Scientist: The target is a DUF4178 domain-containing protein from Candidatus Altarchaeales: MSIFKKIKRTLDFEMWKRKKDDKTTLDLDSPLTFKVGSVGEIFDDEFENLGQVRYEWGGGMWDECLLEMKDGKKKWLLVDEPRFILFNEEIFIPAGNINNGWNLINNRKIFVESKRKTTATNTAGYTEVKVGTDVQCYDGYDEGKNFISIREYLGKYEKNTVLRTGRKISRFEIEIYG

The starting design is a 67-residue minibinder: SDYETFFTFRLDDGTIIRGNVDDGIIYFYTPDGKVYADSMDEDELEEDNLKENIIRYFELFLRYINR

Here is the predicted structure of the unmutated complex.
Amino acid sequence: MSIFKKIKRTLDFEMWKRKKDDKTTLDLDSPLTFKVGSVGEIFDDEFENLGQVRYEWGGGMWDECLLEMKDGKKKWLLVDEPRFILFNEEIFIPAGNINNGWNLINNRKIFVESKRKTTATNTAGYTEVKVGTDVQCYDGYDEGKNFISIREYLGKYEKNTVLRTGRKISRFEIEIYG
Amino acid sequence: SDYETFFTFRLDDGTIIRGNVDDGIIYFYTPDGKVYADSMDEDELEEDNLKENIIRYFELFLRYINR
Repeated sequence: MSIFKKIKRTLDFEMWKRKKDDKTTLDLDSPLTFKVGSVGEIFDDEFENLGQVRYEWGGGMWDECLLEMKDGKKKWLLVDEPRFILFNEEIFIPAGNINNGWNLINNRKIFVESKRKTTATNTAGYTEVKVGTDVQCYDGYDEGKNFISIREYLGKYEKNTVLRTGRKISRFEIEIYG
Repeated sequence: SDYETFFTFRLDDGTIIRGNVDDGIIYFYTPDGKVYADSMDEDELEEDNLKENIIRYFELFLRYINR
């Protein structure tokens, strides 16, 4: 096998705008399927999916996968296809008032776009979340355009508030092997 | 906006990939009728950046389908 596949290259590009018609829903070909034990890569960083959680709210649902990366670090991947967010930082923050719009949290200016009460409705594999856990989610971005998700885990006697920082990952930079 | 962006890429093997950007999602249509999508951030959709970013997402798509 040649180490060089024939590389397809763009010869011509055209772009135009058209007035919108009625919205149509499209079914995607090749959606990603994450299972506990799945192995794959994001860019060149290999991972194993150790466990996953489904979160549900009145308007929908999404999944999060706890990935173990090649270097042994564990990172959460938010899966809401075609949208994927890889979280690279998680810190505990004090419980407090979090408002829609601009907030100052941990000396960072954070714009909160949405507030959702969610429930962890299903888990598989190794996770740190119990089924039935209510989570108040505040999602937005910081001034550097990093994705921000503030999570208030609503336990009976333990309330943890975490600030997650992440970035959007292109669907085309994710591969799940076999 | 009342307008939606459409595009085509013609590749060196004669393949034509069509696509569009709608509601923050970029779509690619292959000649065999398959549909692929990716999400775009709001700042990537700004008029001054749109062409450059469509090309960048297409290059990611090309690498993906050539694997």

Where do they meet?

Colleague: The binder's first strand pairs with the target's backbone along Leu11 to Arg18. Its fourth strand lies against target Leu28 to Ser30 and Lys168 to Phe172, while its helix covers target Phe13 and Phe172. All structures and effects on binding here are a prediction model's judgments, not measurements.

Scientist: Hypothetically, would T8L make this design worse at binding the target or better?

Colleague: Neither, by the prediction. Binder Thr8, in the first strand, makes a backbone hydrogen bond with target Glu14 and rests against Trp16. Leucine preserves both contacts, and its extra hydrophobic surface brings no evident benefit. The starting design remains the incumbent, our best so far.

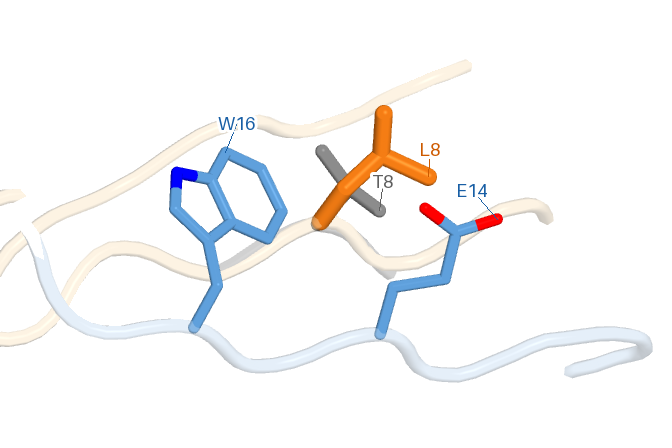
T8L beside target Glu14 and Trp16, with the old side chain gray, the new one orange and target residues blue. Each close-up shows one of several predicted models, with close polar atoms joined by dashes; the description keeps to bonds found in a majority of the models.

Scientist: With A37E, is binding tightened or loosened?

Colleague: Loosened, by the look of the model. Binder Ala37, in the fourth strand, touches target Leu28. Glutamate also reaches Pro82, but binder Lys34 and Val35 lose contacts with target Asp29. Placing a charge between nonpolar side chains may be costly and unsettle the strand. Alanine stays.

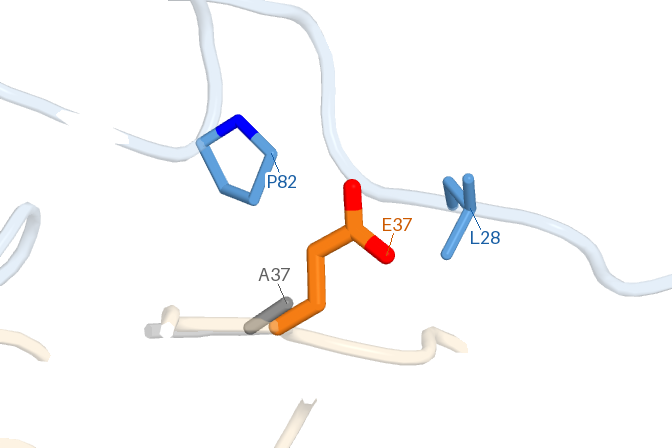
A37E with target Leu28 and Pro82.

Scientist: Is R67K an upgrade?

Colleague: No, more of a predicted sidegrade. At the binder's C-terminus, either arginine or lysine forms salt bridges with target Glu41 and Glu175. The shared positive charge seems sufficient for those pairings, and the incumbent stands.

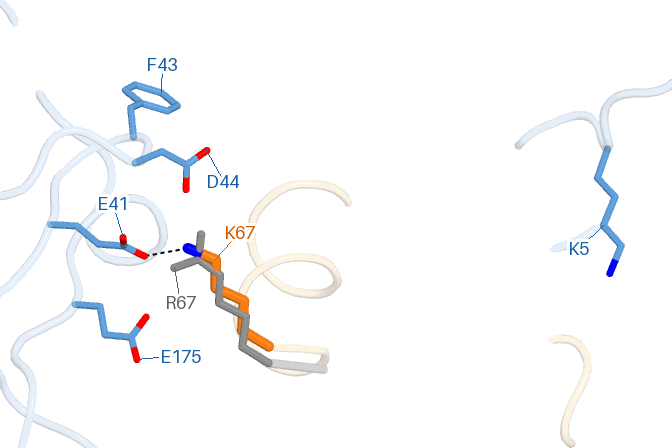
R67K with nearby target residues, including Glu41 and Glu175.

Scientist: Would K51F make binding worse or better?

Colleague: Neither is expected. Binder Lys51, in the helix, lies against target Phe13 and Met15. Phenylalanine retains only Phe13, so any benefit from pairing aromatic rings may be offset by losing the methionine contact. Lysine is retained.

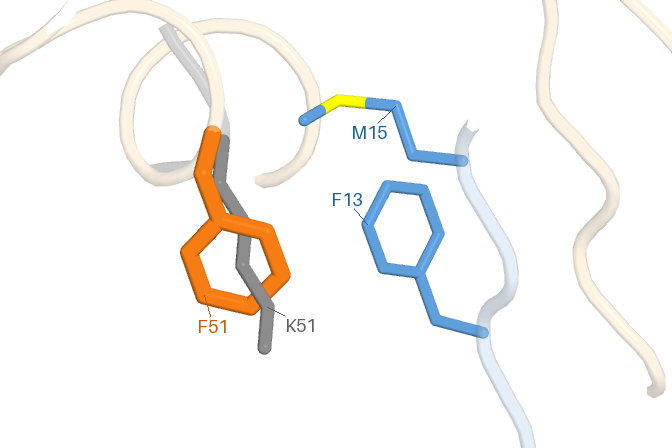
K51F beside target Phe13 and Met15.

Scientist: Does F6V tighten or loosen binding?

Colleague: It tightens it, according to the prediction. Like phenylalanine, valine in the first strand pairs with the backbone of target Trp16 and touches Trp16 and Arg18. Nearby, binder Glu4 gains a salt bridge to target Arg18, and binder Thr5 a hydrogen bond to target Lys17. A smaller side chain may let the strands settle together. This variant becomes the incumbent.

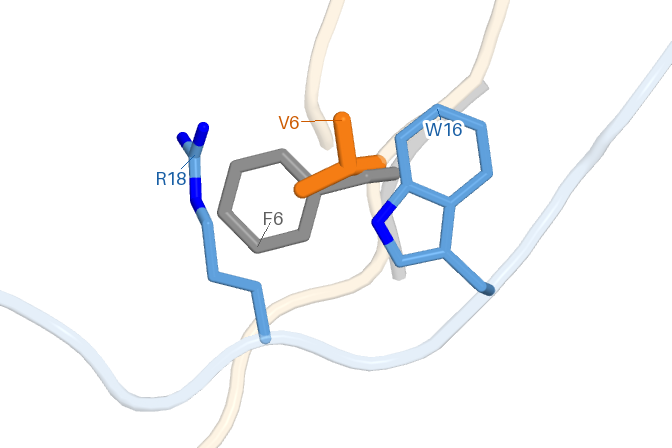
F6V with target Trp16 and Arg18.

Scientist: With Val6 in place, is A37E an upgrade?

Colleague: No, a predicted downgrade. Binder Ala37 now touches both target Leu28 and Pro82, so glutamate adds charge without adding a partner. Binder Val35 gains backbone pairing with target Asp27, but contacts with target Leu26 and Asp29 are lost. The site again seems ill suited to a carboxylate, and the substitution is dropped.

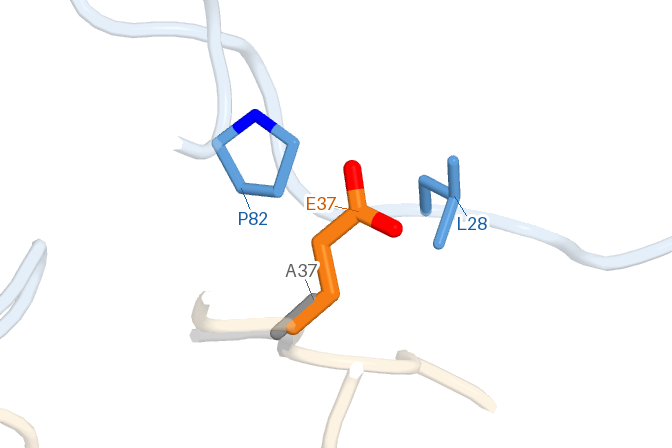
A37E shown against target Leu28 and Pro82.

Scientist: Would Y64D leave the design worse at binding or better?

Colleague: Far worse, in the prediction. Binder Tyr64, in the helix, hydrogen-bonds to target Ser30 and Arg171 and lies against Arg171 and Phe172. Aspartate keeps only the Phe172 contact, and binder Leu60 also loses touch with that ring. A short, charged side chain probably cannot replace tyrosine's reach and aromatic surface. Tyrosine stays.

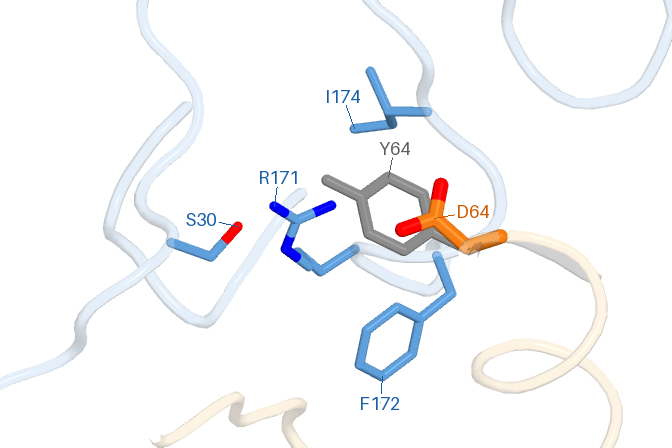
Y64D among target Ser30, Arg171, Phe172 and Ile174.

Scientist: With E4S, is binding tightened or loosened?

Colleague: Seemingly neither, as modelled. Binder position 4, in the first strand, gives up its salt bridge to target Arg18 but keeps the backbone pairing, and serine adds a hydrogen bond to that residue's backbone. Binder Asp23 also gains a salt bridge with target Lys20. These exchanges may cancel out, and the incumbent keeps Glu4.

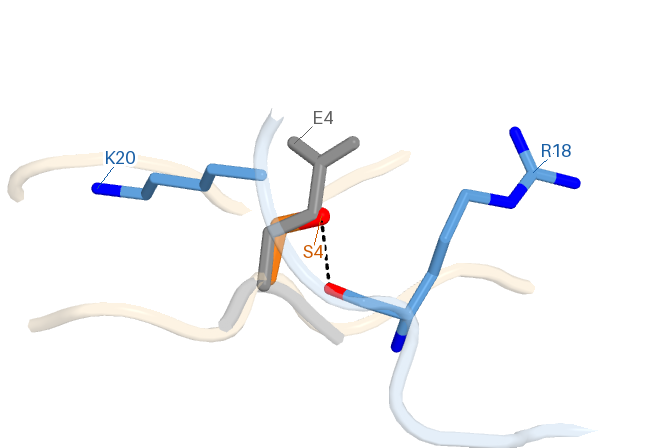
E4S beside target Arg18 and Lys20.

Scientist: Is S39A an upgrade?

Colleague: No, it computes as a sidegrade. Binder Ser39, in the fourth strand, touches target Pro82 and Arg83 and hydrogen-bonds through its backbone to Lys168. Alanine does the same, suggesting that the hydroxyl contributes little here. The incumbent is unchanged.

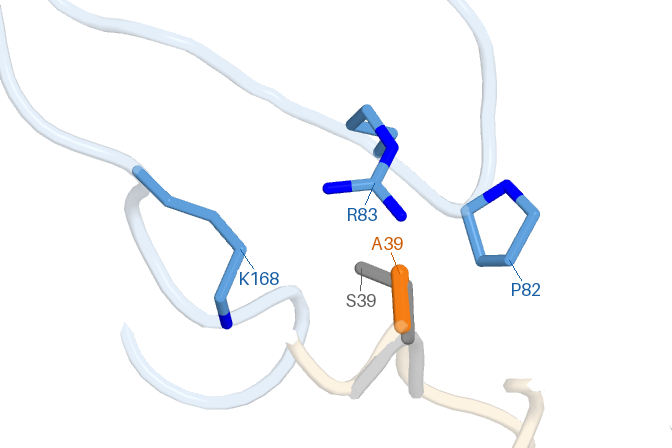
S39A with target Pro82, Arg83 and Lys168.

Scientist: Hypothetically, would Y3W make binding worse or better?

Colleague: Neither better nor worse, the model suggests. Binder Tyr3, at the start of the first strand, rests on target Arg18 and Lys19. Tryptophan extends to Lys17 too, but covering another flexible, charged side chain may be worth little. Tyr3 remains.

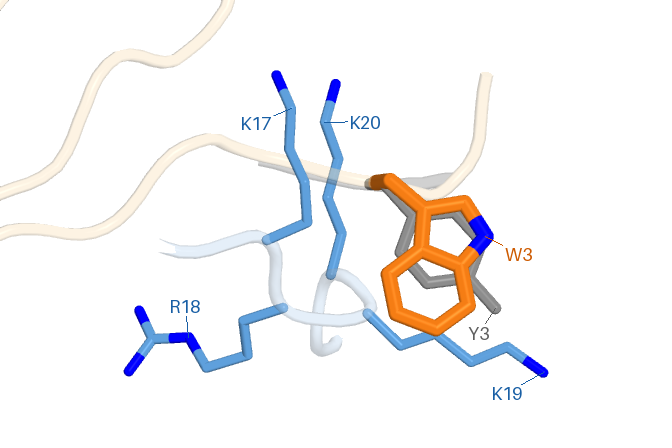
Y3W alongside target Lys17, Arg18, Lys19 and Lys20.

Scientist: Does D41Q tighten binding or loosen it?

Colleague: It tightens it, by the look of the prediction. Binder position 41 sits in a loop and touches target Lys168 with either side chain. What changes is that binder Asp38 gains a salt bridge to that lysine. Removing a neighboring negative charge may let Asp38 pair with it more readily. The new incumbent carries F6V and D41Q.

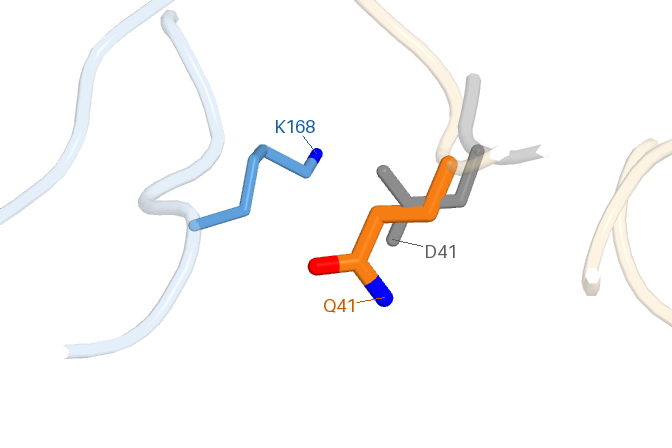
D41Q next to target Lys168.

Scientist: Is A37Y an upgrade?

Colleague: Yes, a predicted upgrade. Tyrosine keeps alanine's contacts with target Leu28 and Pro82, extends to Asp29 and Arg171, and hydrogen-bonds to Glu81 and Arg171. Its ring plausibly suits the nonpolar surface while its hydroxyl reaches polar partners beyond. Some neighboring contacts disappear just as they do with glutamate, so those losses alone seem not to decide the outcome. A37Y joins the incumbent.

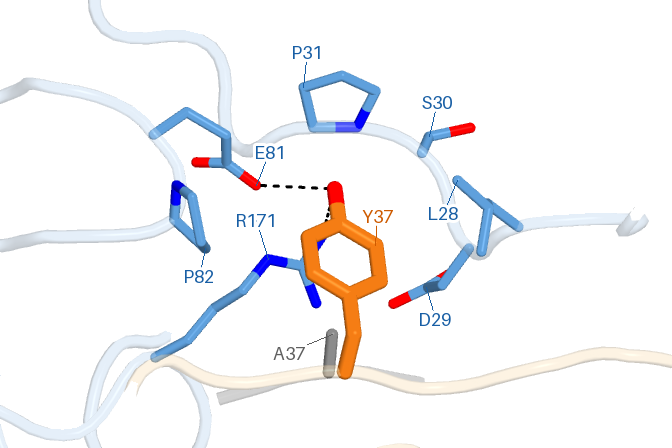
A37Y among target residues including Leu28, Asp29, Glu81, Pro82 and Arg171.

Scientist: Would N66R make this binder worse or better?

Colleague: Neither, in terms of predicted binding. Binder Asn66, at the helix's end, only grazes target Ile3. Arginine hydrogen-bonds to the backbone of target Phe4, while binder Lys51 loses contact with target Met15. A bond so near the target's terminus may add little stability. The substitution is not carried forward.

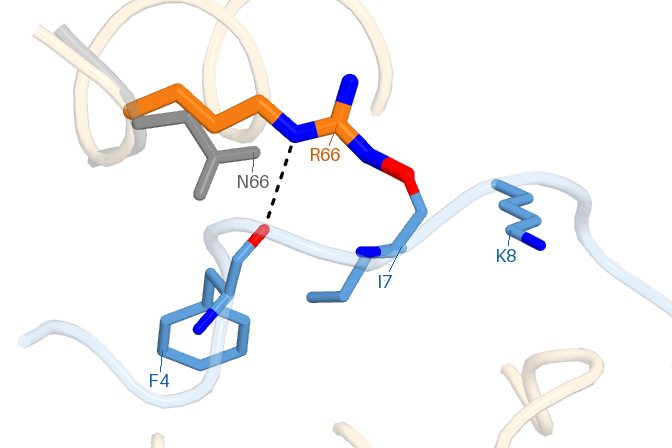
N66R near target Phe4, Ile7 and Lys8.

Scientist: With V6D, is binding tightened or loosened?

Colleague: Seemingly neither, in the computation. Aspartate preserves valine's backbone pairing and its contacts with target Trp16 and Arg18, and adds a salt bridge to Arg18. That gain may be offset by aspartate's poorer fit to strand geometry. Both residues are smaller than the original phenylalanine, consistent with size mattering here. Val6 stays.

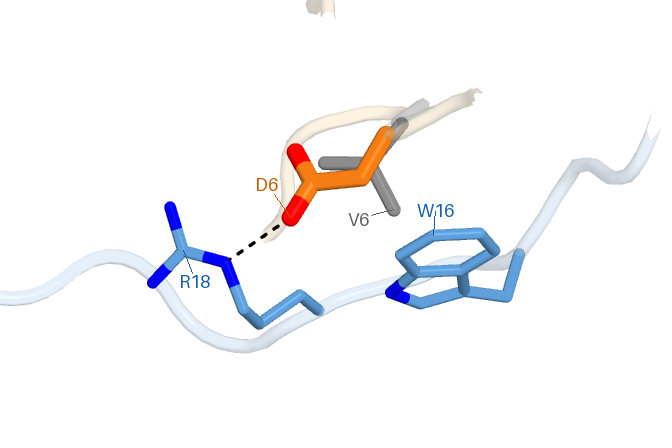
V6D beside target Trp16 and Arg18.

Scientist: Is Y37S an upgrade?

Colleague: No, a large predicted downgrade. Serine loses tyrosine's hydrogen bonds to target Glu81 and Arg171 and its packing against Leu28 and Asp29, merely brushing Pro82, Arg171 and Phe172. A hydroxyl apparently achieves little without the ring to position it and fill the space. The incumbent keeps Tyr37.

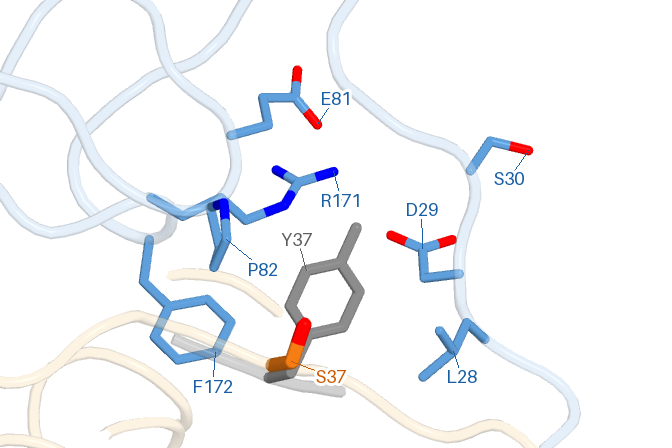
Y37S among target residues including Leu28, Glu81, Pro82, Arg171 and Phe172.

Scientist: Which variant is best overall?

Colleague: The one combining F6V, D41Q and A37Y. Its predicted binding is far better than the starting design's, and its interface is modelled with confidence. Its sequence is: SDYETVFTFRLDDGTIIRGNVDDGIIYFYTPDGKVYYDSMQEDELEEDNLKENIIRYFELFLRYINR

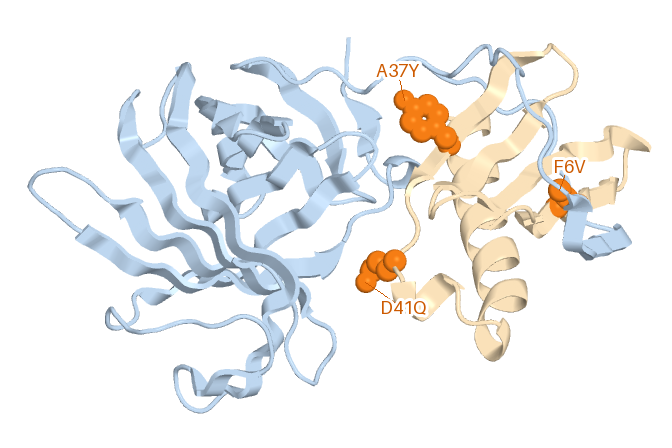
The whole final complex, with the target pale blue, the binder pale orange and the side chains changed by F6V, A37Y and D41Q as orange spheres.

Scientist: So what does this target want from a binder?

Colleague: The predictions favor a first strand paired with the target's backbone, with a compact residue, valine or aspartate, at binder position 6. They favor tyrosine at binder position 37, spanning target Leu28, Pro82, Glu81 and Arg171, and at position 64, against target Phe172. Near target Lys168, they prefer neutral glutamine to aspartate at binder position 41, with binder Asp38 supplying the salt bridge.

The substitutions at binder positions 3, 4, 8, 39, 51, 66 and 67 make little predicted difference, even when they add a contact. The predictions argue against bulky phenylalanine at position 6, glutamate at 37 and, most strongly, trading either of those tyrosines for a short polar residue, as with serine at 37 or aspartate at 64.